# Designing a minibinder against L-dopachrome isomerase

The target was L-dopachrome isomerase from *Diversispora epigaea*.

Target sequence: MPVIEVKTNVKVQNHHEFLTELSTLIADLLDRTVAVTWASLEDCKSLYFASNNDPAYIVRVKSVFTIDLEHNKETSKKLSEFFYNKLGAPNDRGIIFFADPGKENCGWNGTTLVALDV

Starting binder: GALSEDEKIEVRVALLVVALQNGPNAAEAIKKTAAQYKNPGKRVFLLQEYELYLRRLRRRRRRSGLSQ

Structure prediction before any mutation:
Amino acid sequence: MPVIEVKTNVKVQNHHEFLTELSTLIADLLDRTVAVTWASLEDCKSLYFASNNDPAYIVRVKSVFTIDLEHNKETSKKLSEFFYNKLGAPNDRGIIFFADPGKENCGWNGTTLVALDV
Amino acid sequence: GALSEDEKIEVRVALLVVALQNGPNAAEAIKKTAAQYKNPGKRVFLLQEYELYLRRLRRRRRRSGLSQ
Repeated sequence: MPVIEVKTNVKVQNHHEFLTELSTLIADLLDRTVAVTWASLEDCKSLYFASNNDPAYIVRVKSVFTIDLEHNKETSKKLSEFFYNKLGAPNDRGIIFFADPGKENCGWNGTTLVALDV
Repeated sequence: GALSEDEKIEVRVALLVVALQNGPNAAEAIKKTAAQYKNPGKRVFLLQEYELYLRRLRRRRRRSGLSQ
């Protein structure tokens, strides 16, 4: 289950459209489906980078596997393009954190991803 | 290539989410979900796992004593 969390100082007019497009993009980048994808957006808050409030973003991507230097380079590139197009934020005013929490550290449906009885 | 154990876990999670959301008529939703994978091995594995899921549901129905 990929998770993407976006915090930005840019007001997004249509959250549903943004999140629908973002969910599709991250699912495609990680070769997953939107059916298991989590996406959130927090906007309209002050966010500083380099001591100013120009358009910027802080993004967190969490996924079990497909998190490594090679995949992260491509995911970072495509997400940065998306945020430039959607937020008007230059690539150098956004930071993206990637984490693989481990399947034993993800809870879902009253258990962990490693302990699912299917 | 063969799927890793982590890839198998991911596909099984997708199966459970889609099956639980759609109930007894999940076949079309499962086909749509399979088509979203770029990796053909994941597509095949999802469809195979769905057939096993259906067999498990039929066995559970018999053990519960449901008629038909």

All structures and outcomes below were computed predictions, without experimental confirmation.

## Trial 1

With p.Val18Ile/p.Tyr37His, the binder was predicted to hold the target more weakly than its parent, the starting design. Binder loop residue Tyr37 had rested against target Asp31, Arg32 and Thr33, while Val18 grazed target Ala35. Histidine may have covered that loop less well, but the variant could not be placed reliably.

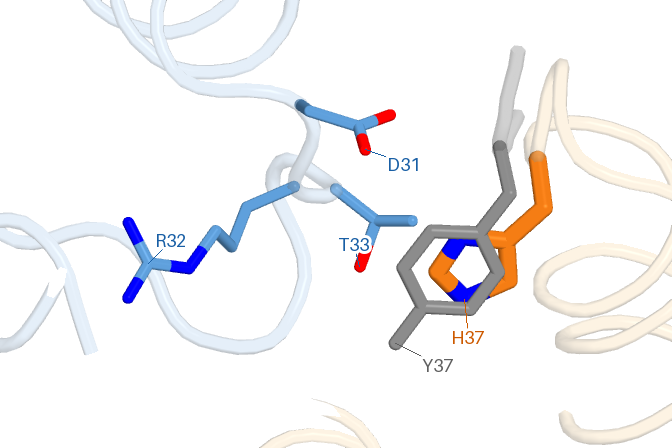
p.Tyr37His beside target Asp31, Arg32 and Thr33, with the old side chain gray, the new orange and target residues blue. These views use one predicted model apiece and draw its polar contacts as dashes; the description keeps to bonds found in a majority of the models.

## Trial 2

The p.Thr33Ala/p.Arg63Ala variant gained substantially in predicted affinity and became the parent. In binder helix 2, Ala33 still touched target Thr33, to which binder Gln36 gained a hydrogen bond. Position 63 made no lasting contact, so a closer fit around the smaller Ala33 was plausible, though neither substitution was tested alone.

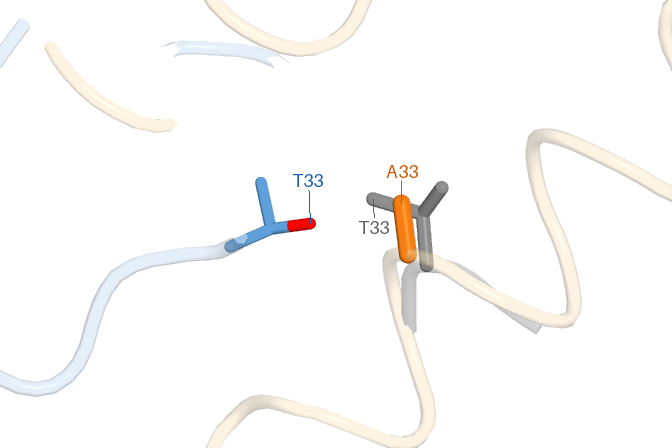
Binder p.Thr33Ala opposite target Thr33.

## Trial 3

Applied to this parent, p.Val17Leu/p.Ala33Ser was predicted to be strongly detrimental to binding. Leu17, in binder helix 1, kept target Val36 and Trp108 but lost Met1. Binder Ser33 still met target Thr33, but binder Gln36 lost its hydrogen bond there. Either enlargement may have disturbed the fit.

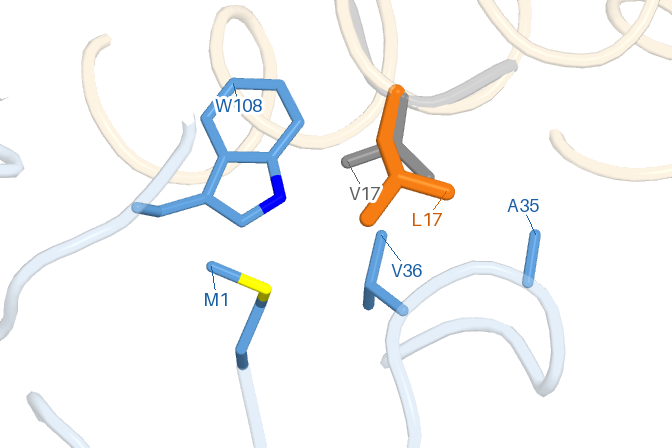
p.Val17Leu among target Met1, Val36 and Trp108.

## Trial 4

For p.Ile9Leu/p.Leu16Phe, the prediction was essentially unchanged binding, and the parent stayed. Along binder helix 1, Leu9 touched target Phe65 as well as Lys103, while Phe16 kept target Leu116 but lost Trp108. These hydrophobic exchanges may have been harmless or may have cancelled.

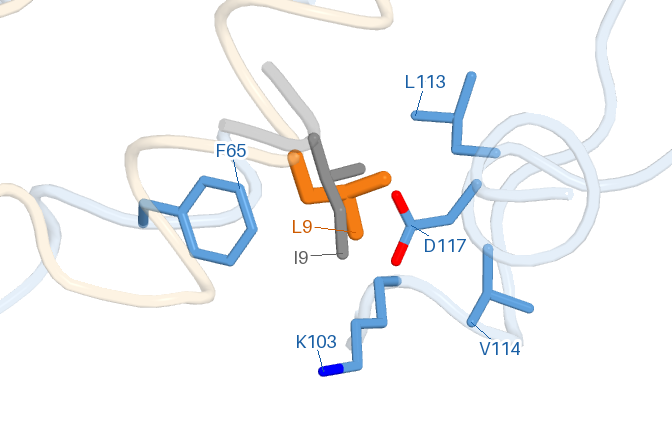
p.Ile9Leu near target Phe65 and Lys103.

## Trial 5

The computed affinity of p.Leu16Met/p.Arg56Lys came out ahead, making it the parent. Binder Met16 exchanged target Trp108 for Val118, keeping Leu116, while position 56 still only brushed target Val118. Binder Ala14 and Gln21 gained contacts with target Val36 and Trp108, respectively. Flexible methionine perhaps let helix 1 settle better.

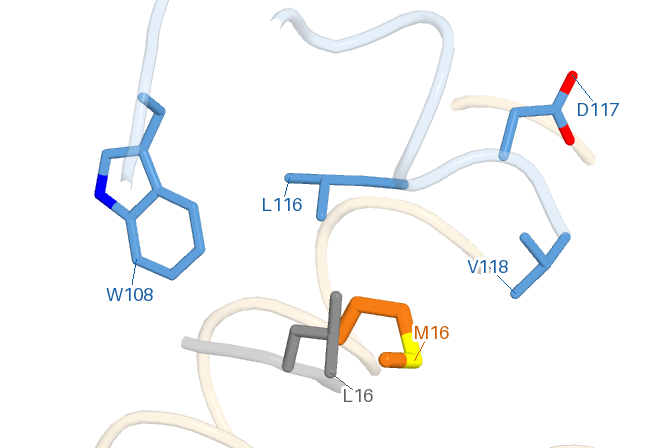
p.Leu16Met beside target Trp108, Leu116 and Val118.

## Trial 6

The p.Ile9Glu/p.Gln36Glu variant performed far worse than the parent in the predictions. Binder Ile9 had packed against target Phe65, Lys103 and Asp117, and Gln36 had hydrogen-bonded to target Thr33 and Val34. A charge beside the aromatic ring may have been costly, but no dependable pose emerged.

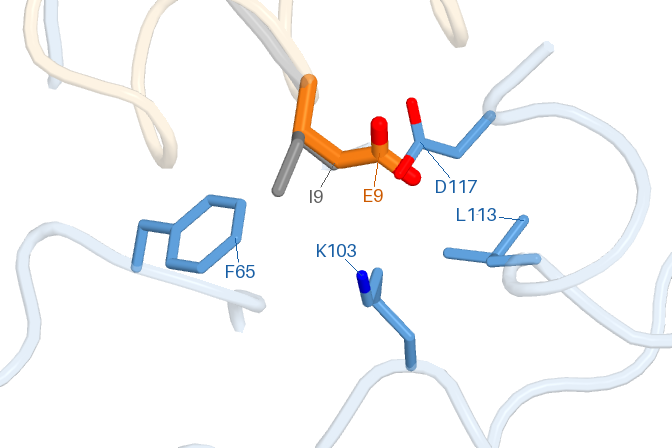
p.Ile9Glu laid onto the parent's pose, near target Phe65, Lys103 and Asp117.

## Trial 7

With p.Val18Ile/p.Gln36Glu, the target was predicted to be held more tightly, and both substitutions were carried forward. The larger binder Ile18 packed against target Ala35, which valine had only skimmed. Binder Glu36 preserved the hydrogen bonds to target Thr33 and the Val34 backbone. Added packing with those bonds intact could explain the gain.

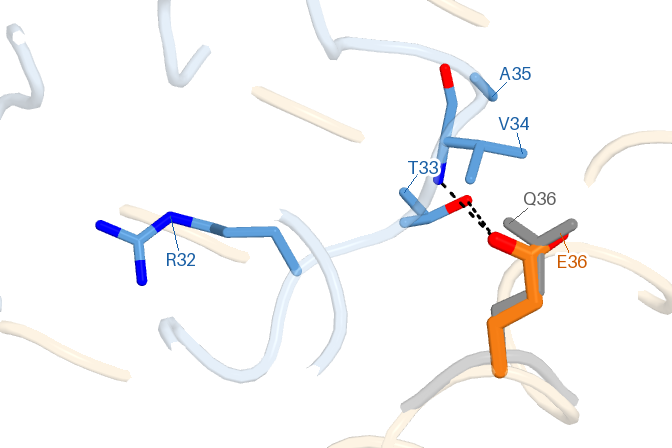
p.Gln36Glu beside target Thr33 and Val34.

## Trial 8

The p.Ile9Glu/p.Glu49Leu variant lost predicted affinity. Binder Glu9 formed a salt bridge with target Lys103 but left Asp117, and Leu49 in helix 3 scarcely reached target Val118. Binder Val13, Ala14 and Gln21 also lost contacts, suggesting that the charge pair did not repay the lost packing.

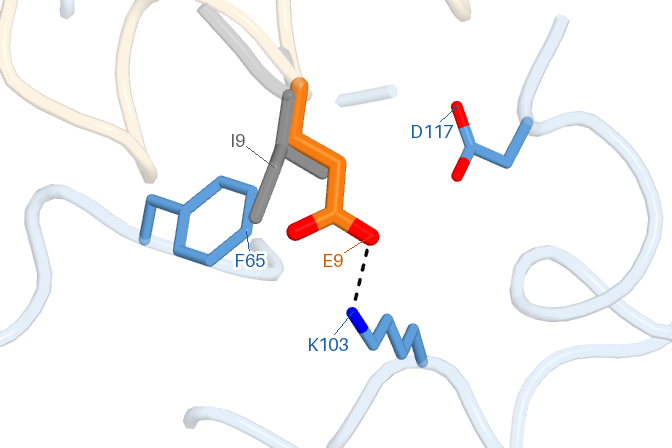
p.Ile9Glu among target Phe65, Lys103 and Asp117.

## Trial 9

The pair p.Ile9Glu/p.Met16Leu was predicted to be severely detrimental to binding. Binder Glu9 again paired with target Lys103, but lost both Phe65 and Asp117. Binder Leu16 traded target Val118 for Trp108, and binder Arg12 lost its salt bridge to target Asp117. The hold on the target's tail apparently suffered.

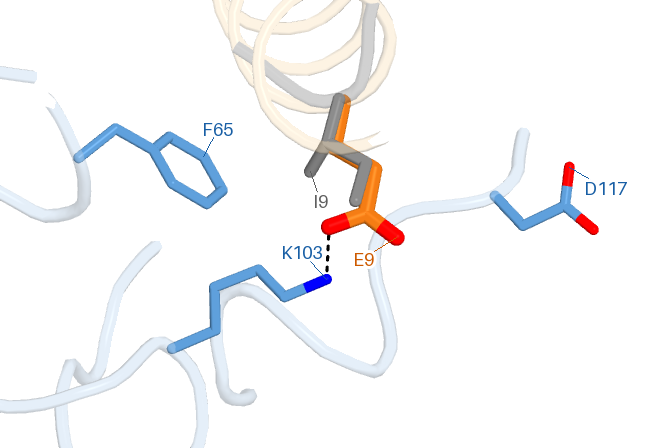
p.Ile9Glu with target Phe65, Lys103 and Asp117.

## Trial 10

For p.Ile9Met/p.Ile18Lys, the forecast was much worse binding. Both branched hydrophobic residues had packed against the target, and lysine introduced a charge where the binder had met nonpolar target Ala35. Without a trustworthy pose, the cause remained uncertain.

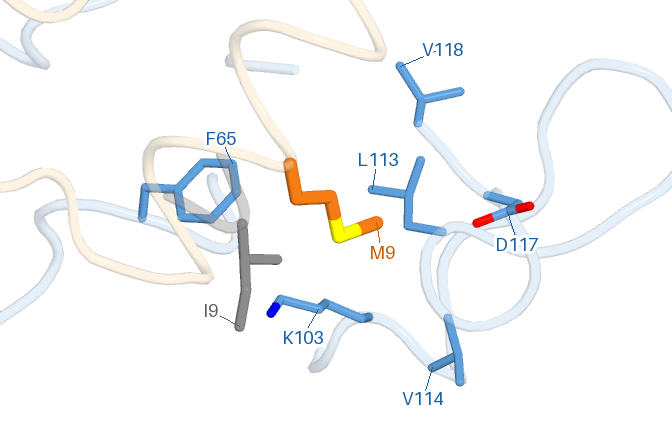
p.Ile9Met near target Phe65, Lys103 and Asp117.

## Trial 11

The modelled affinity of p.Met16Leu/p.Arg59Ala came out behind the parent's. Binder Leu16 kept target Leu116 but lost Val118, and binder Arg12 no longer paired with target Asp117. Position 59 had no persistent contact, so losing methionine seemed the likelier cause.

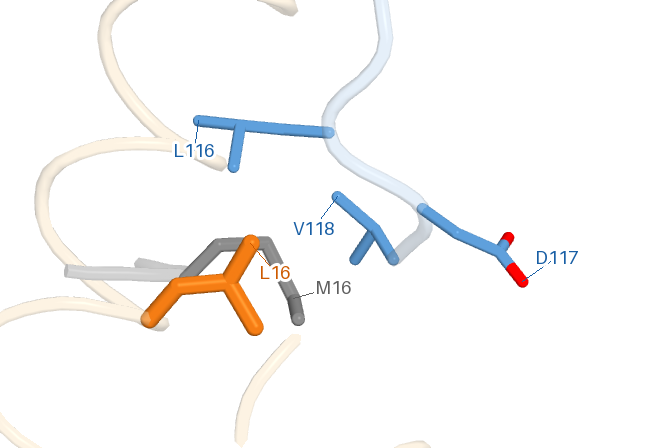
p.Met16Leu beside target Leu116, Asp117 and Val118.

## Trial 12

The p.Arg12Gln/p.Glu36Met variant was predicted to perform much worse than the parent. Neutral Gln12 touched target Val118 instead of pairing with Asp117. Binder Met36 lay against target Thr33 and Val34 without glutamate's hydrogen bonds. Packing seemed a poor replacement for these polar interactions.

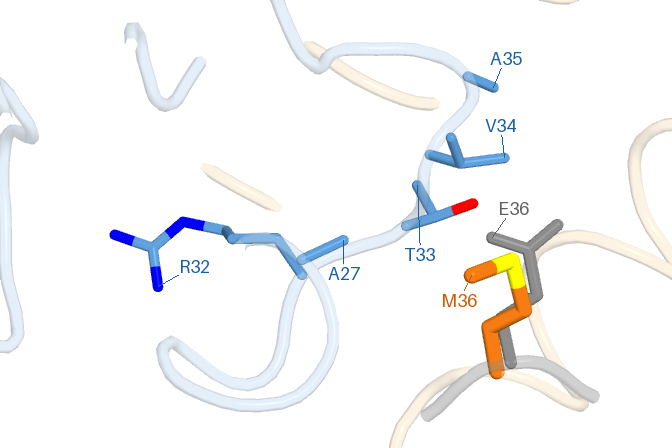
p.Glu36Met near target Thr33 and Val34.

## Trial 13

With p.Ala14Glu/p.Glu36Phe, the target was expected to be held far more weakly. Binder Glu14 gained a salt bridge to target Arg32, but the Phe36 ring could not maintain the hydrogen bonds to target Thr33 and Val34. That loss may have outweighed the new attraction.

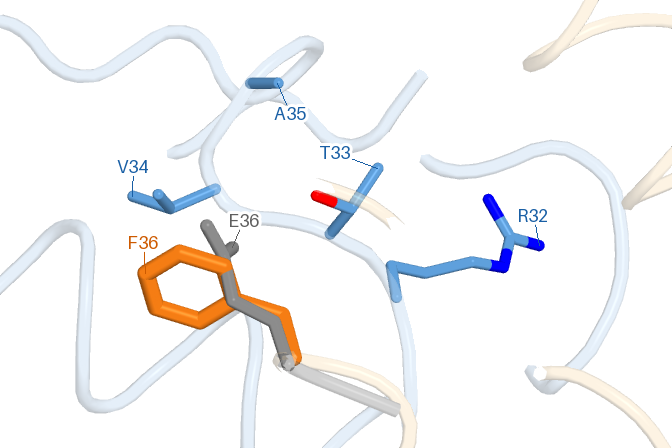
p.Glu36Phe beside target Arg32, Thr33 and Val34.

## Trial 14

The p.Arg12Gly/p.Lys38Arg variant lost computed affinity. In the binder loop, Arg38 made a salt bridge with target Asp28, replacing lysine's hydrogen bond to that residue's backbone. Binder Gly12 gave up the bridge to target Asp117 and, being flexible, may also have destabilized helix 1.

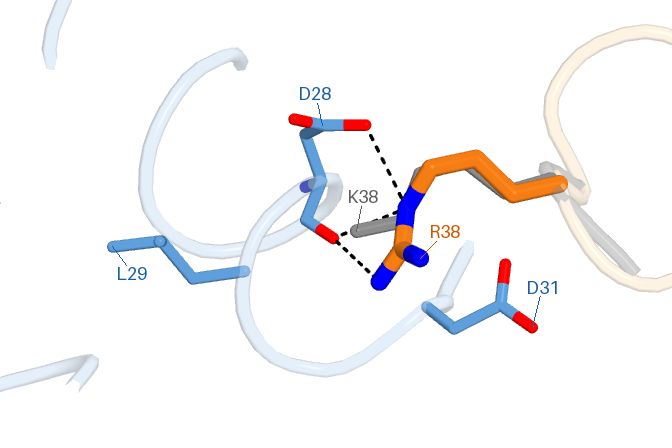
p.Lys38Arg near target Asp28 and Asp31.

## Trial 15

Applied to the parent, p.Ala33Leu/p.Asn39Tyr was predicted to harm binding greatly. Binder Ala33 had sat against target Thr33, and the Asn39 backbone had hydrogen-bonded to target Asp31. Bulkier side chains may have crowded this loop, although the variant's placement was too uncertain to tell.

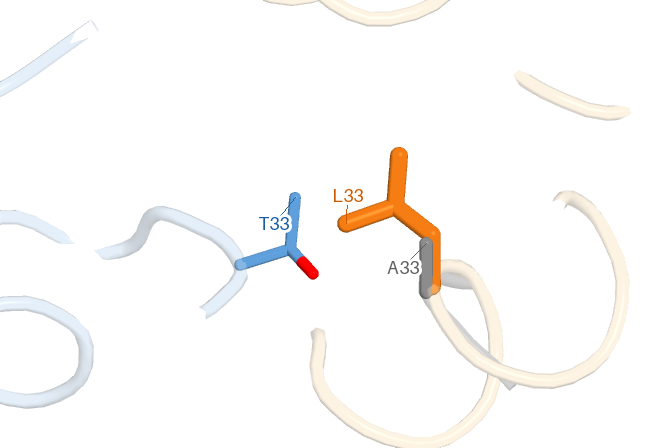
p.Ala33Leu laid onto the parent's pose, opposite target Thr33.

## Trial 16

For p.Ile9Trp/p.Ala33Thr, the prediction was much weaker binding. Binder Trp9 spread onto target Val64, Leu113 and Leu116, but positions 9, 12 and 13 all lost target Asp117. Binder Thr33 still touched target Thr33. The large ring may have displaced helix 1, or restoring threonine may have undone the earlier gain.

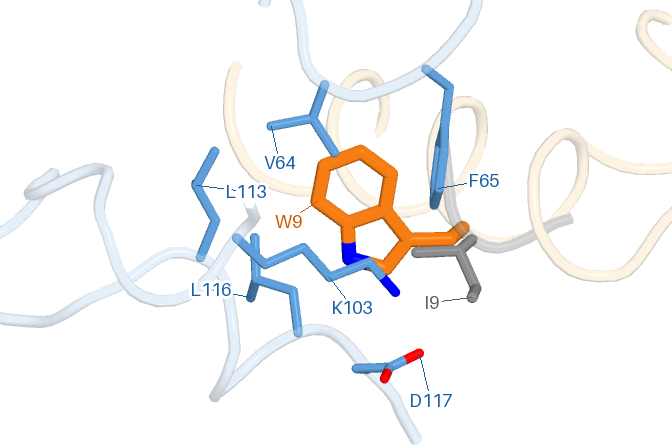
p.Ile9Trp among target Val64, Phe65, Lys103, Leu113 and Leu116.

## Trial 17

The predicted affinity of p.Ala33Glu/p.Glu36Gln came out far behind, with no reliable pose. Binder Gln36 had bonded to the target in earlier parents, so suspicion fell on the long, charged Glu33, replacing the alanine that faced target Thr33.

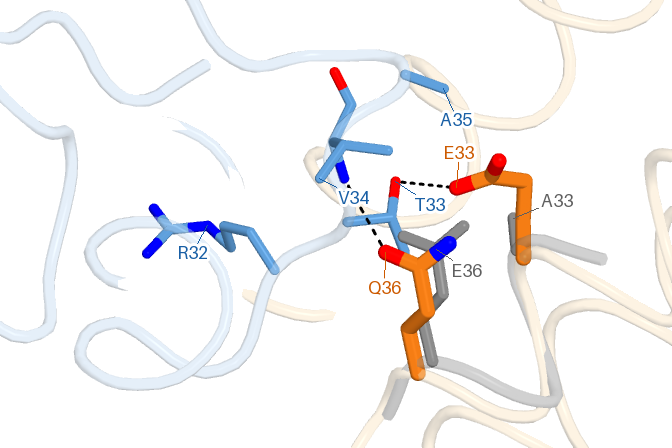
p.Ala33Glu/p.Glu36Gln near target Arg32, Thr33, Val34 and Ala35.

## Trial 18

The p.Ile9Val/p.Glu36Lys variant performed far worse than the parent in the predictions. Binder Val9 retained isoleucine's partners, whereas Lys36 touched target Thr33 and Val34 without hydrogen bonding. Lysine's side chain cannot accept hydrogen bonds, which plausibly contributed.

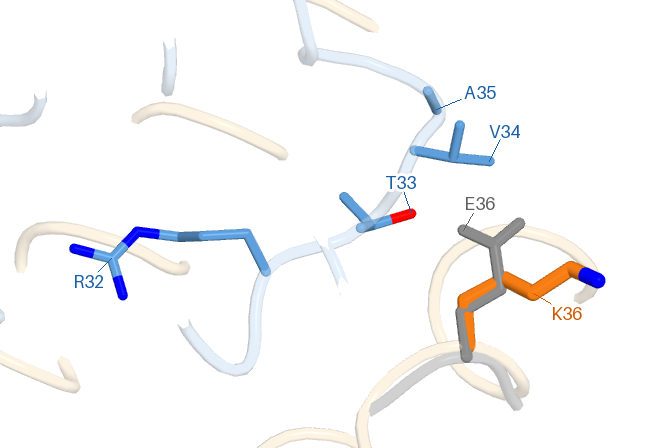
p.Glu36Lys beside target Thr33 and Val34.

## What the target wanted

The best design came from trial 7 and far surpassed the start in predicted binding. It carried p.Leu16Met/p.Val18Ile/p.Thr33Ala/p.Gln36Glu/p.Arg56Lys/p.Arg63Ala.

Final binder: GALSEDEKIEVRVALMVIALQNGPNAAEAIKKAAAEYKNPGKRVFLLQEYELYLRKLRRRRRASGLSQ

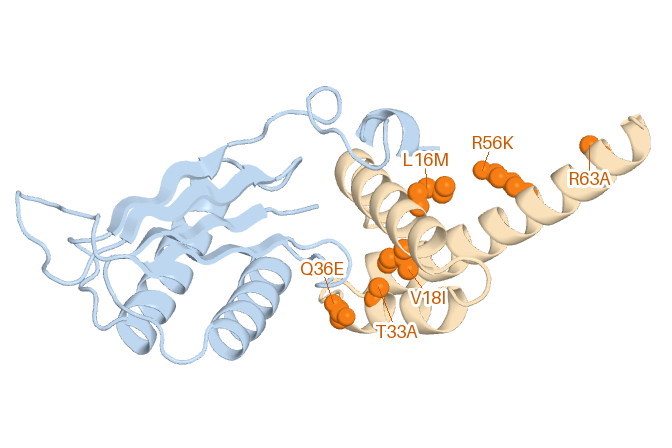
The final complex, with the target pale blue, the binder pale orange and side chains differing from the start as orange spheres.

Because substitutions came in pairs, preferences at single positions remained inferences. On binder helix 1, the predictions favored hydrophobic side chains of moderate size: Ile9 (or perhaps leucine) against target Phe65 and Lys103, Met16 against target Leu116 and Val118, Val17 against target Met1, Val36 and Trp108, and Ile18 against target Ala35. Binder Arg12 and Glu10 supplied complementary charges to target Asp117 and Arg32.

On binder helix 2, they favored a small alanine at 33 and a hydrogen-bond acceptor, glutamate or glutamine, at 36, facing target Thr33 and Val34. Binder Tyr37, Lys38, Asn39 and Lys42 completed the interface around target Asp31.

The predictions argued against enlarging binder Ala33, placing hydrophobic or positive residues at 36, introducing glutamate or tryptophan at 9, and giving up Arg12. New salt bridges did not rescue variants that surrendered established packing or polar bonds.